A tryptophan was the only aromatic residue in this site on the target, an ABM domain-containing protein. It sat in a helix, on a surface that also took in a loop and part of a strand. The binder was a 115-residue nanobody (VHH).

Target sequence: MVYTLTVHLYANEDPESIPRIKAKLIEASRVYKQDKETVDWIVMQDVHDPRAFTIVERFEQESSQKYHLENPYWKTFDPYVVPLLGKPMDLRRHEELDISKEVKVPA

Starting nanobody: QVQLVESGGGLVQAGGSLRLSCAASGFTIDSGLTAWYRQAPGKEREWVAAIFGDDGLTKYADSVKGRFTISRDNAKNTVYLQMNSLKPEDTAVYYCYVLRLDQYWGQGTQVTVSA

Co-folded model of the target and the binder:
Amino acid sequence: MVYTLTVHLYANEDPESIPRIKAKLIEASRVYKQDKETVDWIVMQDVHDPRAFTIVERFEQESSQKYHLENPYWKTFDPYVVPLLGKPMDLRRHEELDISKEVKVPA
Amino acid sequence: QVQLVESGGGLVQAGGSLRLSCAASGFTIDSGLTAWYRQAPGKEREWVAAIFGDDGLTKYADSVKGRFTISRDNAKNTVYLQMNSLKPEDTAVYYCYVLRLDQYWGQGTQVTVSA
Repeated sequence: MVYTLTVHLYANEDPESIPRIKAKLIEASRVYKQDKETVDWIVMQDVHDPRAFTIVERFEQESSQKYHLENPYWKTFDPYVVPLLGKPMDLRRHEELDISKEVKVPA
Repeated sequence: QVQLVESGGGLVQAGGSLRLSCAASGFTIDSGLTAWYRQAPGKEREWVAAIFGDDGLTKYADSVKGRFTISRDNAKNTVYLQMNSLKPEDTAVYYCYVLRLDQYWGQGTQVTVSA
């Protein structure tokens, strides 16, 4: 079952933070999406608020996260990004719902 | 499971100093990011300082740079925030924060700086 994280990032008020976060997220996506058992590592910027970014991290299963954790890239990512944020990351964990079969929606 | 316990807060006059401690369990402080955040009344929680990885790289918010020092004692699995030259605007609840796979927060310790 695909195991998915959503991470919401919000840039601080320094105008340089937006382009720095954007560039770092693009680099991170290219690195992390290559990790073993990673379905995708998607990075996005809000269409209305340029300070708002979202990461969607999709793994083949919950245990697949170990390969992401073993990637030393975090040592360059976290120290770069954390100082650029205006508030703590909002990180949520999900099991992707199976839509391959029809279901009846309860009344 | 990760547990974080802050201590060392209190009331101090402007220009004074305090040292905050964050004792960690269930997490080795040299294996991820450990940080301090603070929240003043009516404001959002803001980042103050962080210490990263086994090399102990440190980073600071501009508002505290040169006045605050983050450090750690690996033997005690504890992170410290030395706060010097304190100002009334430093008044806040200070939170210990850890990021490795999940986010973990301490309960917070109050720091009050009187004029």

Each mutant carried one swap in the parent sequence, meaning the best design up to that point. All structures were computer models, and all effects on binding were predicted from them rather than measured.

## Mutant 1: F52→Y

Binder F52, in CDR2, rested against D78 and P79 on a target helix. For F52→Y, the predicted verdict on binding was unfavorable. The tyrosine kept P79 but lost D78, which binder L33 picked up, and binder L57 came away from P79. The added hydroxyl may have been hard to accommodate without shifting the ring and its neighbors.

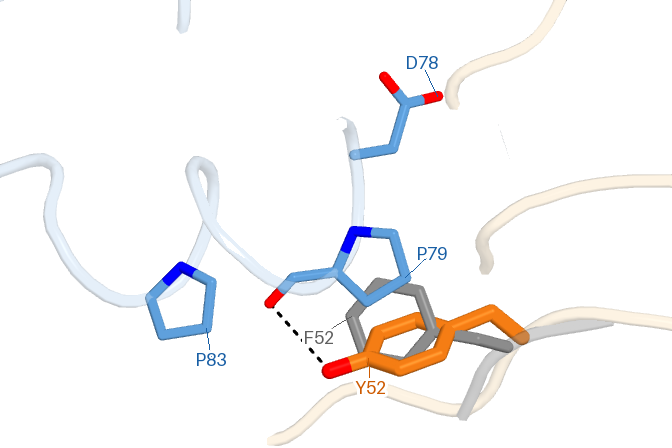
The F52→Y swap beside target D78, P79 and P83, with the old side chain in gray, the new one in orange and target residues in blue. In every panel, a dashed line is a polar contact in that particular model; some don't hold up in repeat predictions, and the text doesn't count them.

## Mutant 2: F52→W

The same phenylalanine, lying on target D78 and P79, was next swapped for tryptophan. This weakened the computed affinity for the target. W52 kept those partners and also reached target V82, so lost contacts did not explain the result. Perhaps the larger ring fitted only with some strain.

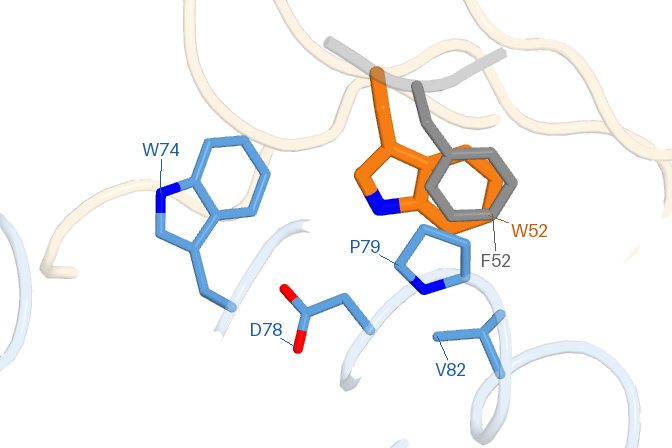
The F52→W swap with target W74, D78, P79 and V82.

## Mutant 3: D102→W

In CDR3, binder D102 lay against target R93 and formed a salt bridge with it. The D102→W mutant's predicted affinity sank below that of the parent sequence. Tryptophan still leaned on R93, but the salt bridge was gone, as was the hydrogen bond from binder Q103 to the backbone of target M89. An aromatic face was apparently a poor substitute for a negative charge beside this arginine.

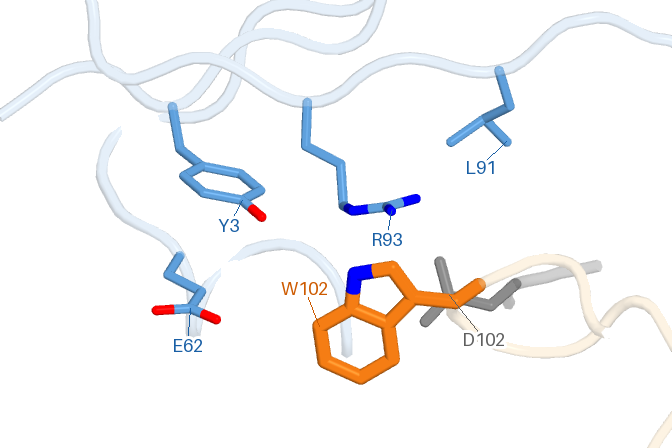
The D102→W swap with target Y3, E62, L91 and R93.

## Mutant 4: Q103→G

Binder Q103, also in CDR3, pressed against target M89 and hydrogen-bonded to its backbone. The expected effect of Q103→G was much weaker binding. The modelled pose was too uncertain for new contacts to be read. Glycine removes the side chain and loosens the backbone, and either change could have been responsible.

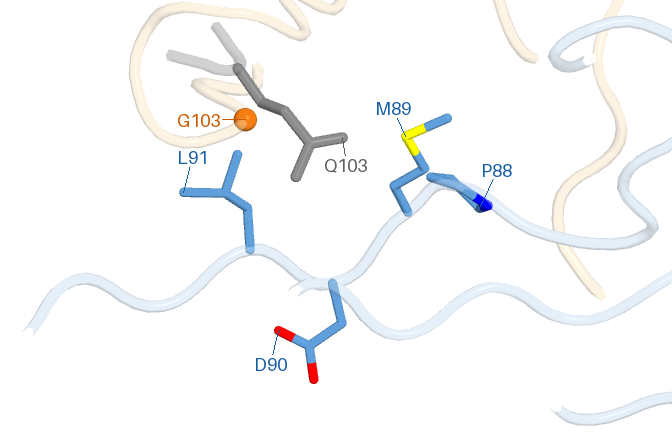
The Q103→G swap with target P88, M89, D90 and L91.

## Mutant 5: G32→A

Binder G32, in CDR1, only grazed target W74. After G32→A, modelled binding was on par with that of the parent sequence, and the swap was not kept. Alanine also just skimmed W74. Nearby, binder L33 settled onto target D78 and P79, and binder K59 hydrogen-bonded to the P79 backbone, while binder F52 left D78 and binder L57 left P79. These gains and losses may have cancelled out.

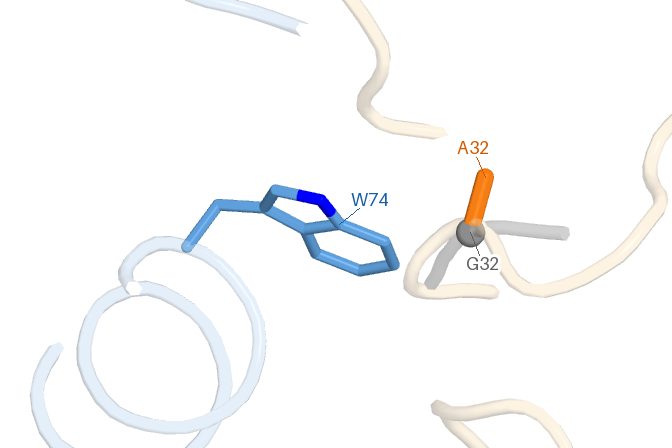
The G32→A swap with target W74.

## Mutant 6: D54→R

Binder D54, in CDR2, sat at the very edge of contact with target K75. The computed verdict on D54→R was strongly unfavorable. The mutant could not be placed reliably on the target. One plausible cause was the charge reversal, which would have put a positive side chain near a positive lysine.

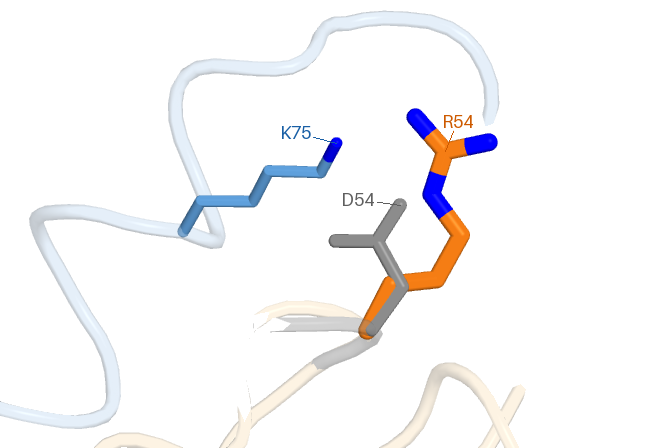
The D54→R swap, laid onto the pose of the parent sequence, with target K75.

## Mutant 7: D54→S

The same aspartate near target K75 was then swapped for a small, neutral serine. This lowered the predicted affinity for the target. S54 brushed K75 as lightly as the aspartate had. Charges attract without tight packing, so an electrostatic reading suited both swaps: removing the negative charge cost something, and reversing it cost more.

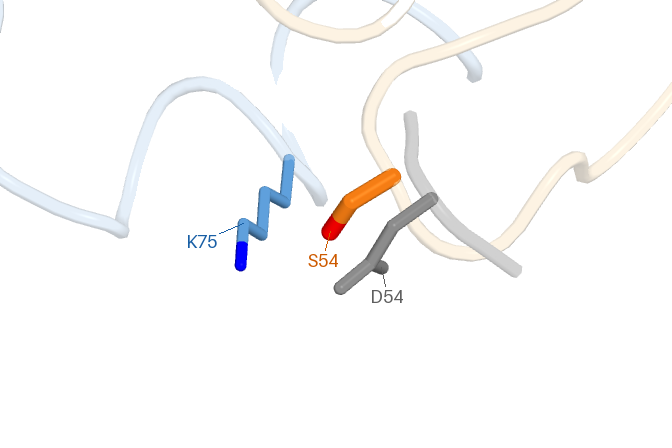
The D54→S swap with target K75.

## Mutant 8: L101→R

Binder L101, in CDR3, touched target L69 and made a backbone hydrogen bond with target R93. The L101→R mutant's expected affinity stayed about level with that of the parent sequence, so leucine remained. Arginine preserved both interactions. Its long aliphatic stem presumably stood in for leucine, and the backbone bond needed no particular side chain.

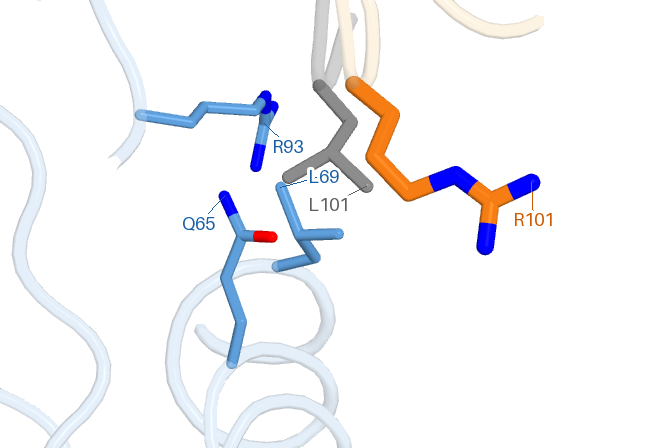
The L101→R swap with target Q65, L69 and R93.

## Mutant 9: D102→G

This swap removed the side chain of binder D102, the salt-bridge partner of target R93. The predicted effect was weaker binding. G102 made only glancing contact with target L91 and R93, although binder Q103 gained a contact with L91. A very large and a very small replacement had now both fallen short, which pointed to the missing carboxylate as the shared cause.

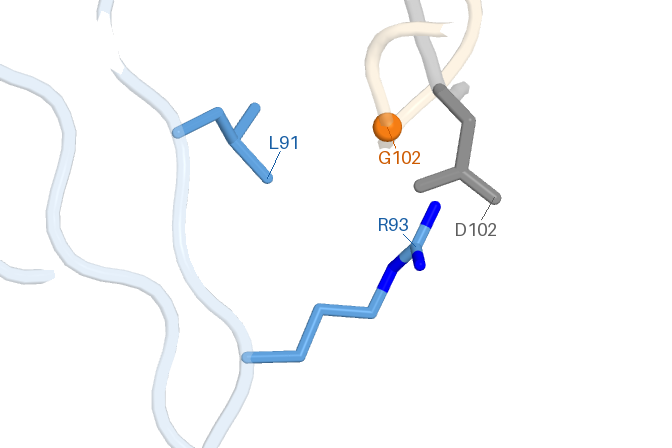
The D102→G swap with target L91 and R93.

## Mutant 10: K59→Y

Binder K59, in CDR2, lay against target P83. Computed binding after K59→Y was worse than that of the parent sequence. The tyrosine covered target P79 as well as P83, while binder L57 lost its hold on P79. Aromatic rings often sit well on prolines, but this one may have gained its place at a neighbor's expense.

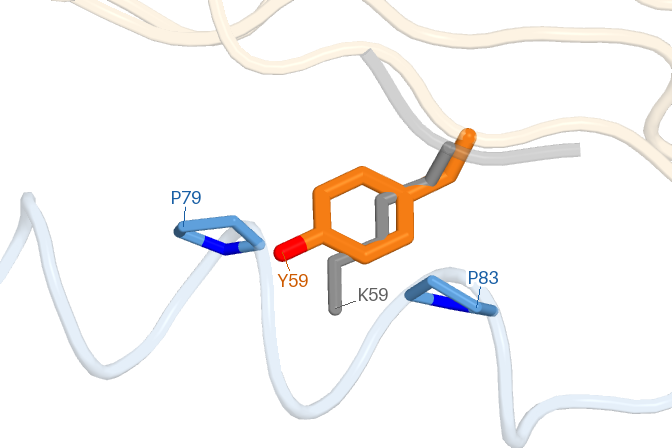
The K59→Y swap with target P79 and P83.

## Mutant 11: L99→G

Binder L99, in CDR3, met M89 in the target's loop. For L99→G, the predicted verdict on binding was neutral, and the parent sequence was retained. Glycine had no consistent contact with the target, but binder Q103 gained a hydrogen bond to the backbone of target L91. Either that bond made up for the loss, or the leucine had contributed little.

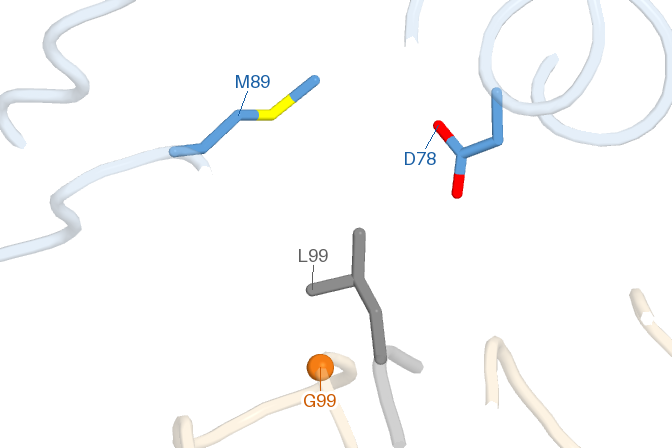
The L99→G swap with target D78 and M89.

## Mutant 12: L33→M

Binder L33, in CDR1, scarcely reached V82 on the target's helical surface. Swapping it for methionine greatly improved the predicted affinity, and this mutant became the parent sequence. M33 packed against V82. Elsewhere, the binder's framework residue R45 met target P88, and binder F52 added target W74 to its partners. Methionine is longer than leucine and unbranched, so it probably closed a hydrophobic gap and let the surrounding interface settle more snugly.

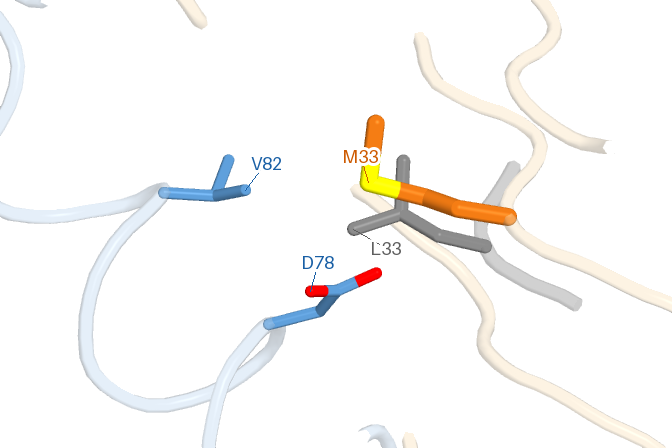
The L33→M swap with target D78 and V82.

## Mutant 13: G53→D

In the new parent sequence, binder G53 of CDR2 made faint contact with target W74. The G53→D mutant's modelled affinity fell far below that of the parent sequence. Yet the aspartate lay against W74 and formed a salt bridge with target K75, so the contacts did not account for the drop. The loop may have needed a backbone shape that glycine adopts more easily.

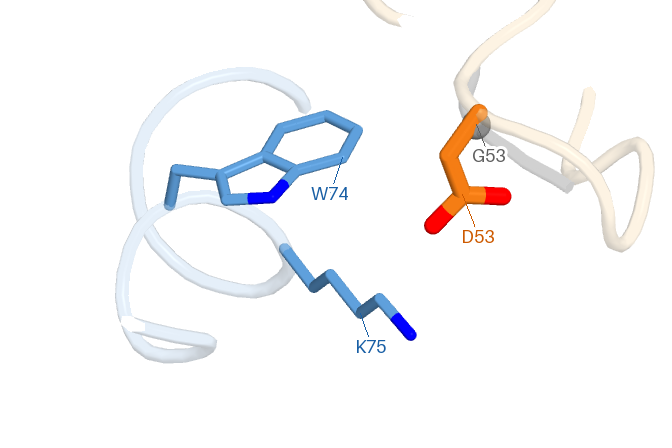
The G53→D swap with target W74 and K75.

## Mutant 14: F52→W alongside M33

Tryptophan was tried again at binder position 52, where phenylalanine now touched target W74, D78 and P79. The expected effect was much weaker binding. As before, W52 held the existing contacts and added target V82. Since binder M33 now packed on that valine, crowding may have increased the penalty. Touching more of the target did not amount to a better fit.

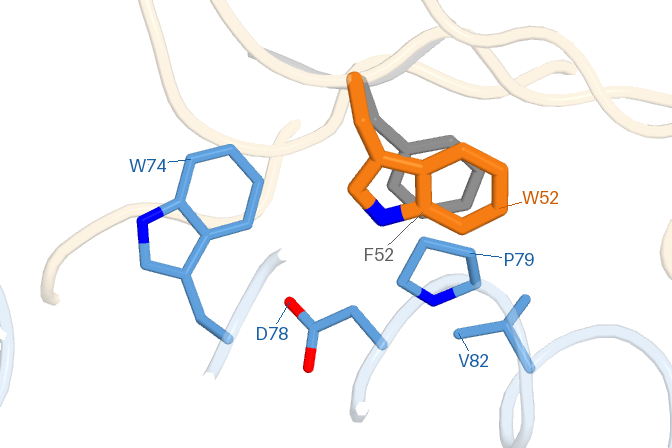
The F52→W swap with target W74, D78, P79 and V82.

## Mutant 15: L101→D

Binder L101, still on target L69 and backbone-bonded to target R93, was swapped for aspartate. Predicted binding was better than that of the parent sequence, and D101 was carried forward with M33. The new residue gave up L69, kept the R93 bond and added a backbone hydrogen bond with target Q65, while binder L99 came into contact with target M89.

A negative charge near R93 may have helped, though D101 formed no salt bridge. Arginine had been tolerated here, so charge alone was an incomplete explanation, and a small reseating of CDR3 was also possible.

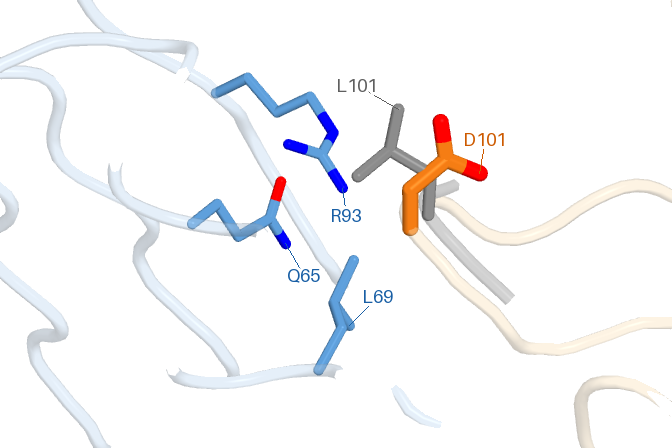
The L101→D swap with target Q65, L69 and R93.

## Mutant 16: L99→F

Binder L99 rested on target M89 in the updated parent sequence. The computed verdict on L99→F was favorable, and the swap was kept. Phenylalanine spanned target M89 and L91. Around it, binder D101 traded its bond with target Q65 for contact with target L69, and binder Q103 shifted its packing from L91 to M89. Leucine had earlier seemed dispensable, so the benefit probably came from the broader ring covering hydrophobic surface that leucine could not reach.

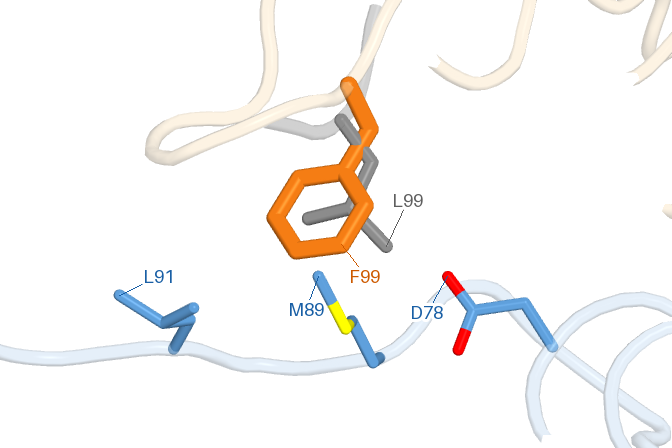
The L99→F swap with target D78, M89 and L91.

## Mutant 17: Q103→I

Binder Q103 both lay against target M89 and hydrogen-bonded to its backbone. The Q103→I mutant's predicted affinity stayed roughly level with that of the parent sequence, and glutamine was retained. Isoleucine lost the hydrogen bond but kept the packing. Set beside the glycine mutant, this suggested that having a side chain to cover M89 or steady the loop mattered more than the bond, although the two swaps were made in different backgrounds.

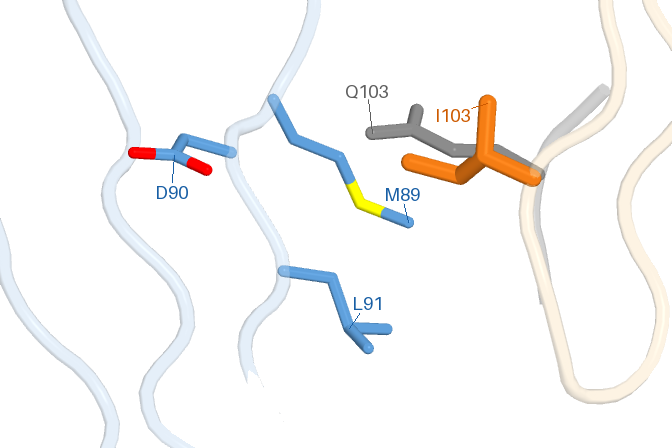
The Q103→I swap with target M89, D90 and L91.

## Mutant 18: D102→Q

Binder D102, still salt-bridged to target R93, was swapped for glutamine, which is polar but uncharged. This weakened the modelled affinity for the target, and the swap was dropped. Q102 hardly met R93, and binder Q103 no longer packed against target M89. Polarity alone apparently could not replace the charge.

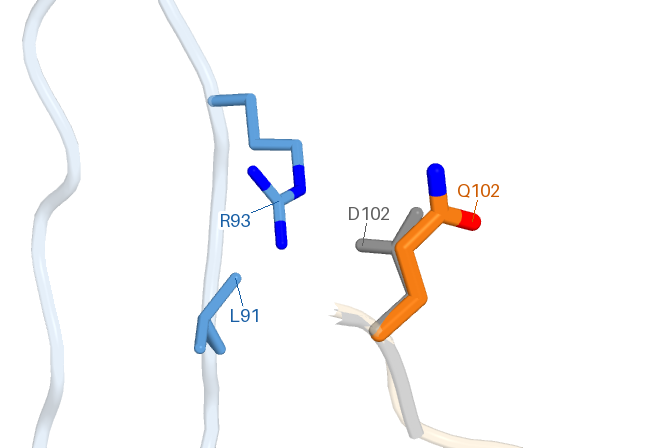
The D102→Q swap with target L91 and R93.

## What the target favored

The best design overall was mutant 16, which combined L33→M, L101→D and L99→F. It was predicted to bind far better than the starting nanobody, and its interface was modelled with confidence.

Final sequence: QVQLVESGGGLVQAGGSLRLSCAASGFTIDSGMTAWYRQAPGKEREWVAAIFGDDGLTKYADSVKGRFTISRDNAKNTVYLQMNSLKPEDTAVYYCYVFRDDQYWGQGTQVTVSA

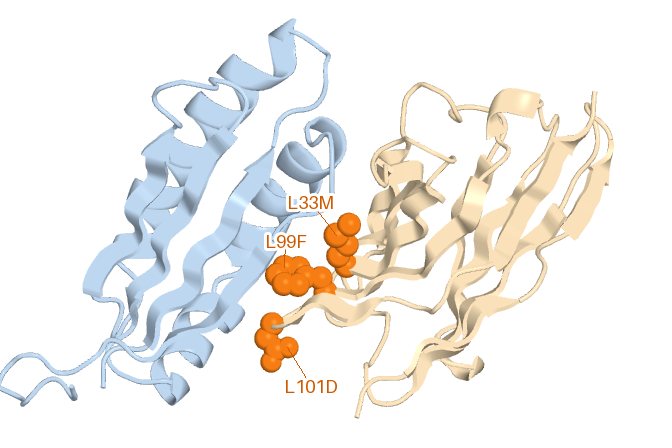
The whole final complex, with the target in pale blue, the binder in pale orange and the side chains that differ from the start as orange spheres.

On the target's helical surface, the predictions favored hydrophobic side chains of the proper reach: methionine at binder position 33 against target V82, the largest single gain, and phenylalanine at 52 across target W74, D78 and P79. They also favored glycine at 53 and aspartate at 54, which formed a salt bridge with target K75 in the final model. Binder L57 and K59 covered P79. The binder's framework contributed too, with W47 on target V82 and P83, and Y37, R45 and W105 around target P88, though none of these framework residues was varied.

Along the target's loop and strand, the predictions favored a CDR3 with an aromatic ring at 99 over target M89 and L91, aspartate at 101, and a negative charge at 102 to pair with target R93. At 103, either glutamine or isoleucine served to cover M89.

The predictions argued against enlarging the binder's ring at 52, placing aspartate at 53 or tyrosine at 59, removing the negative charge at 54 or 102, and cutting 103 back to glycine.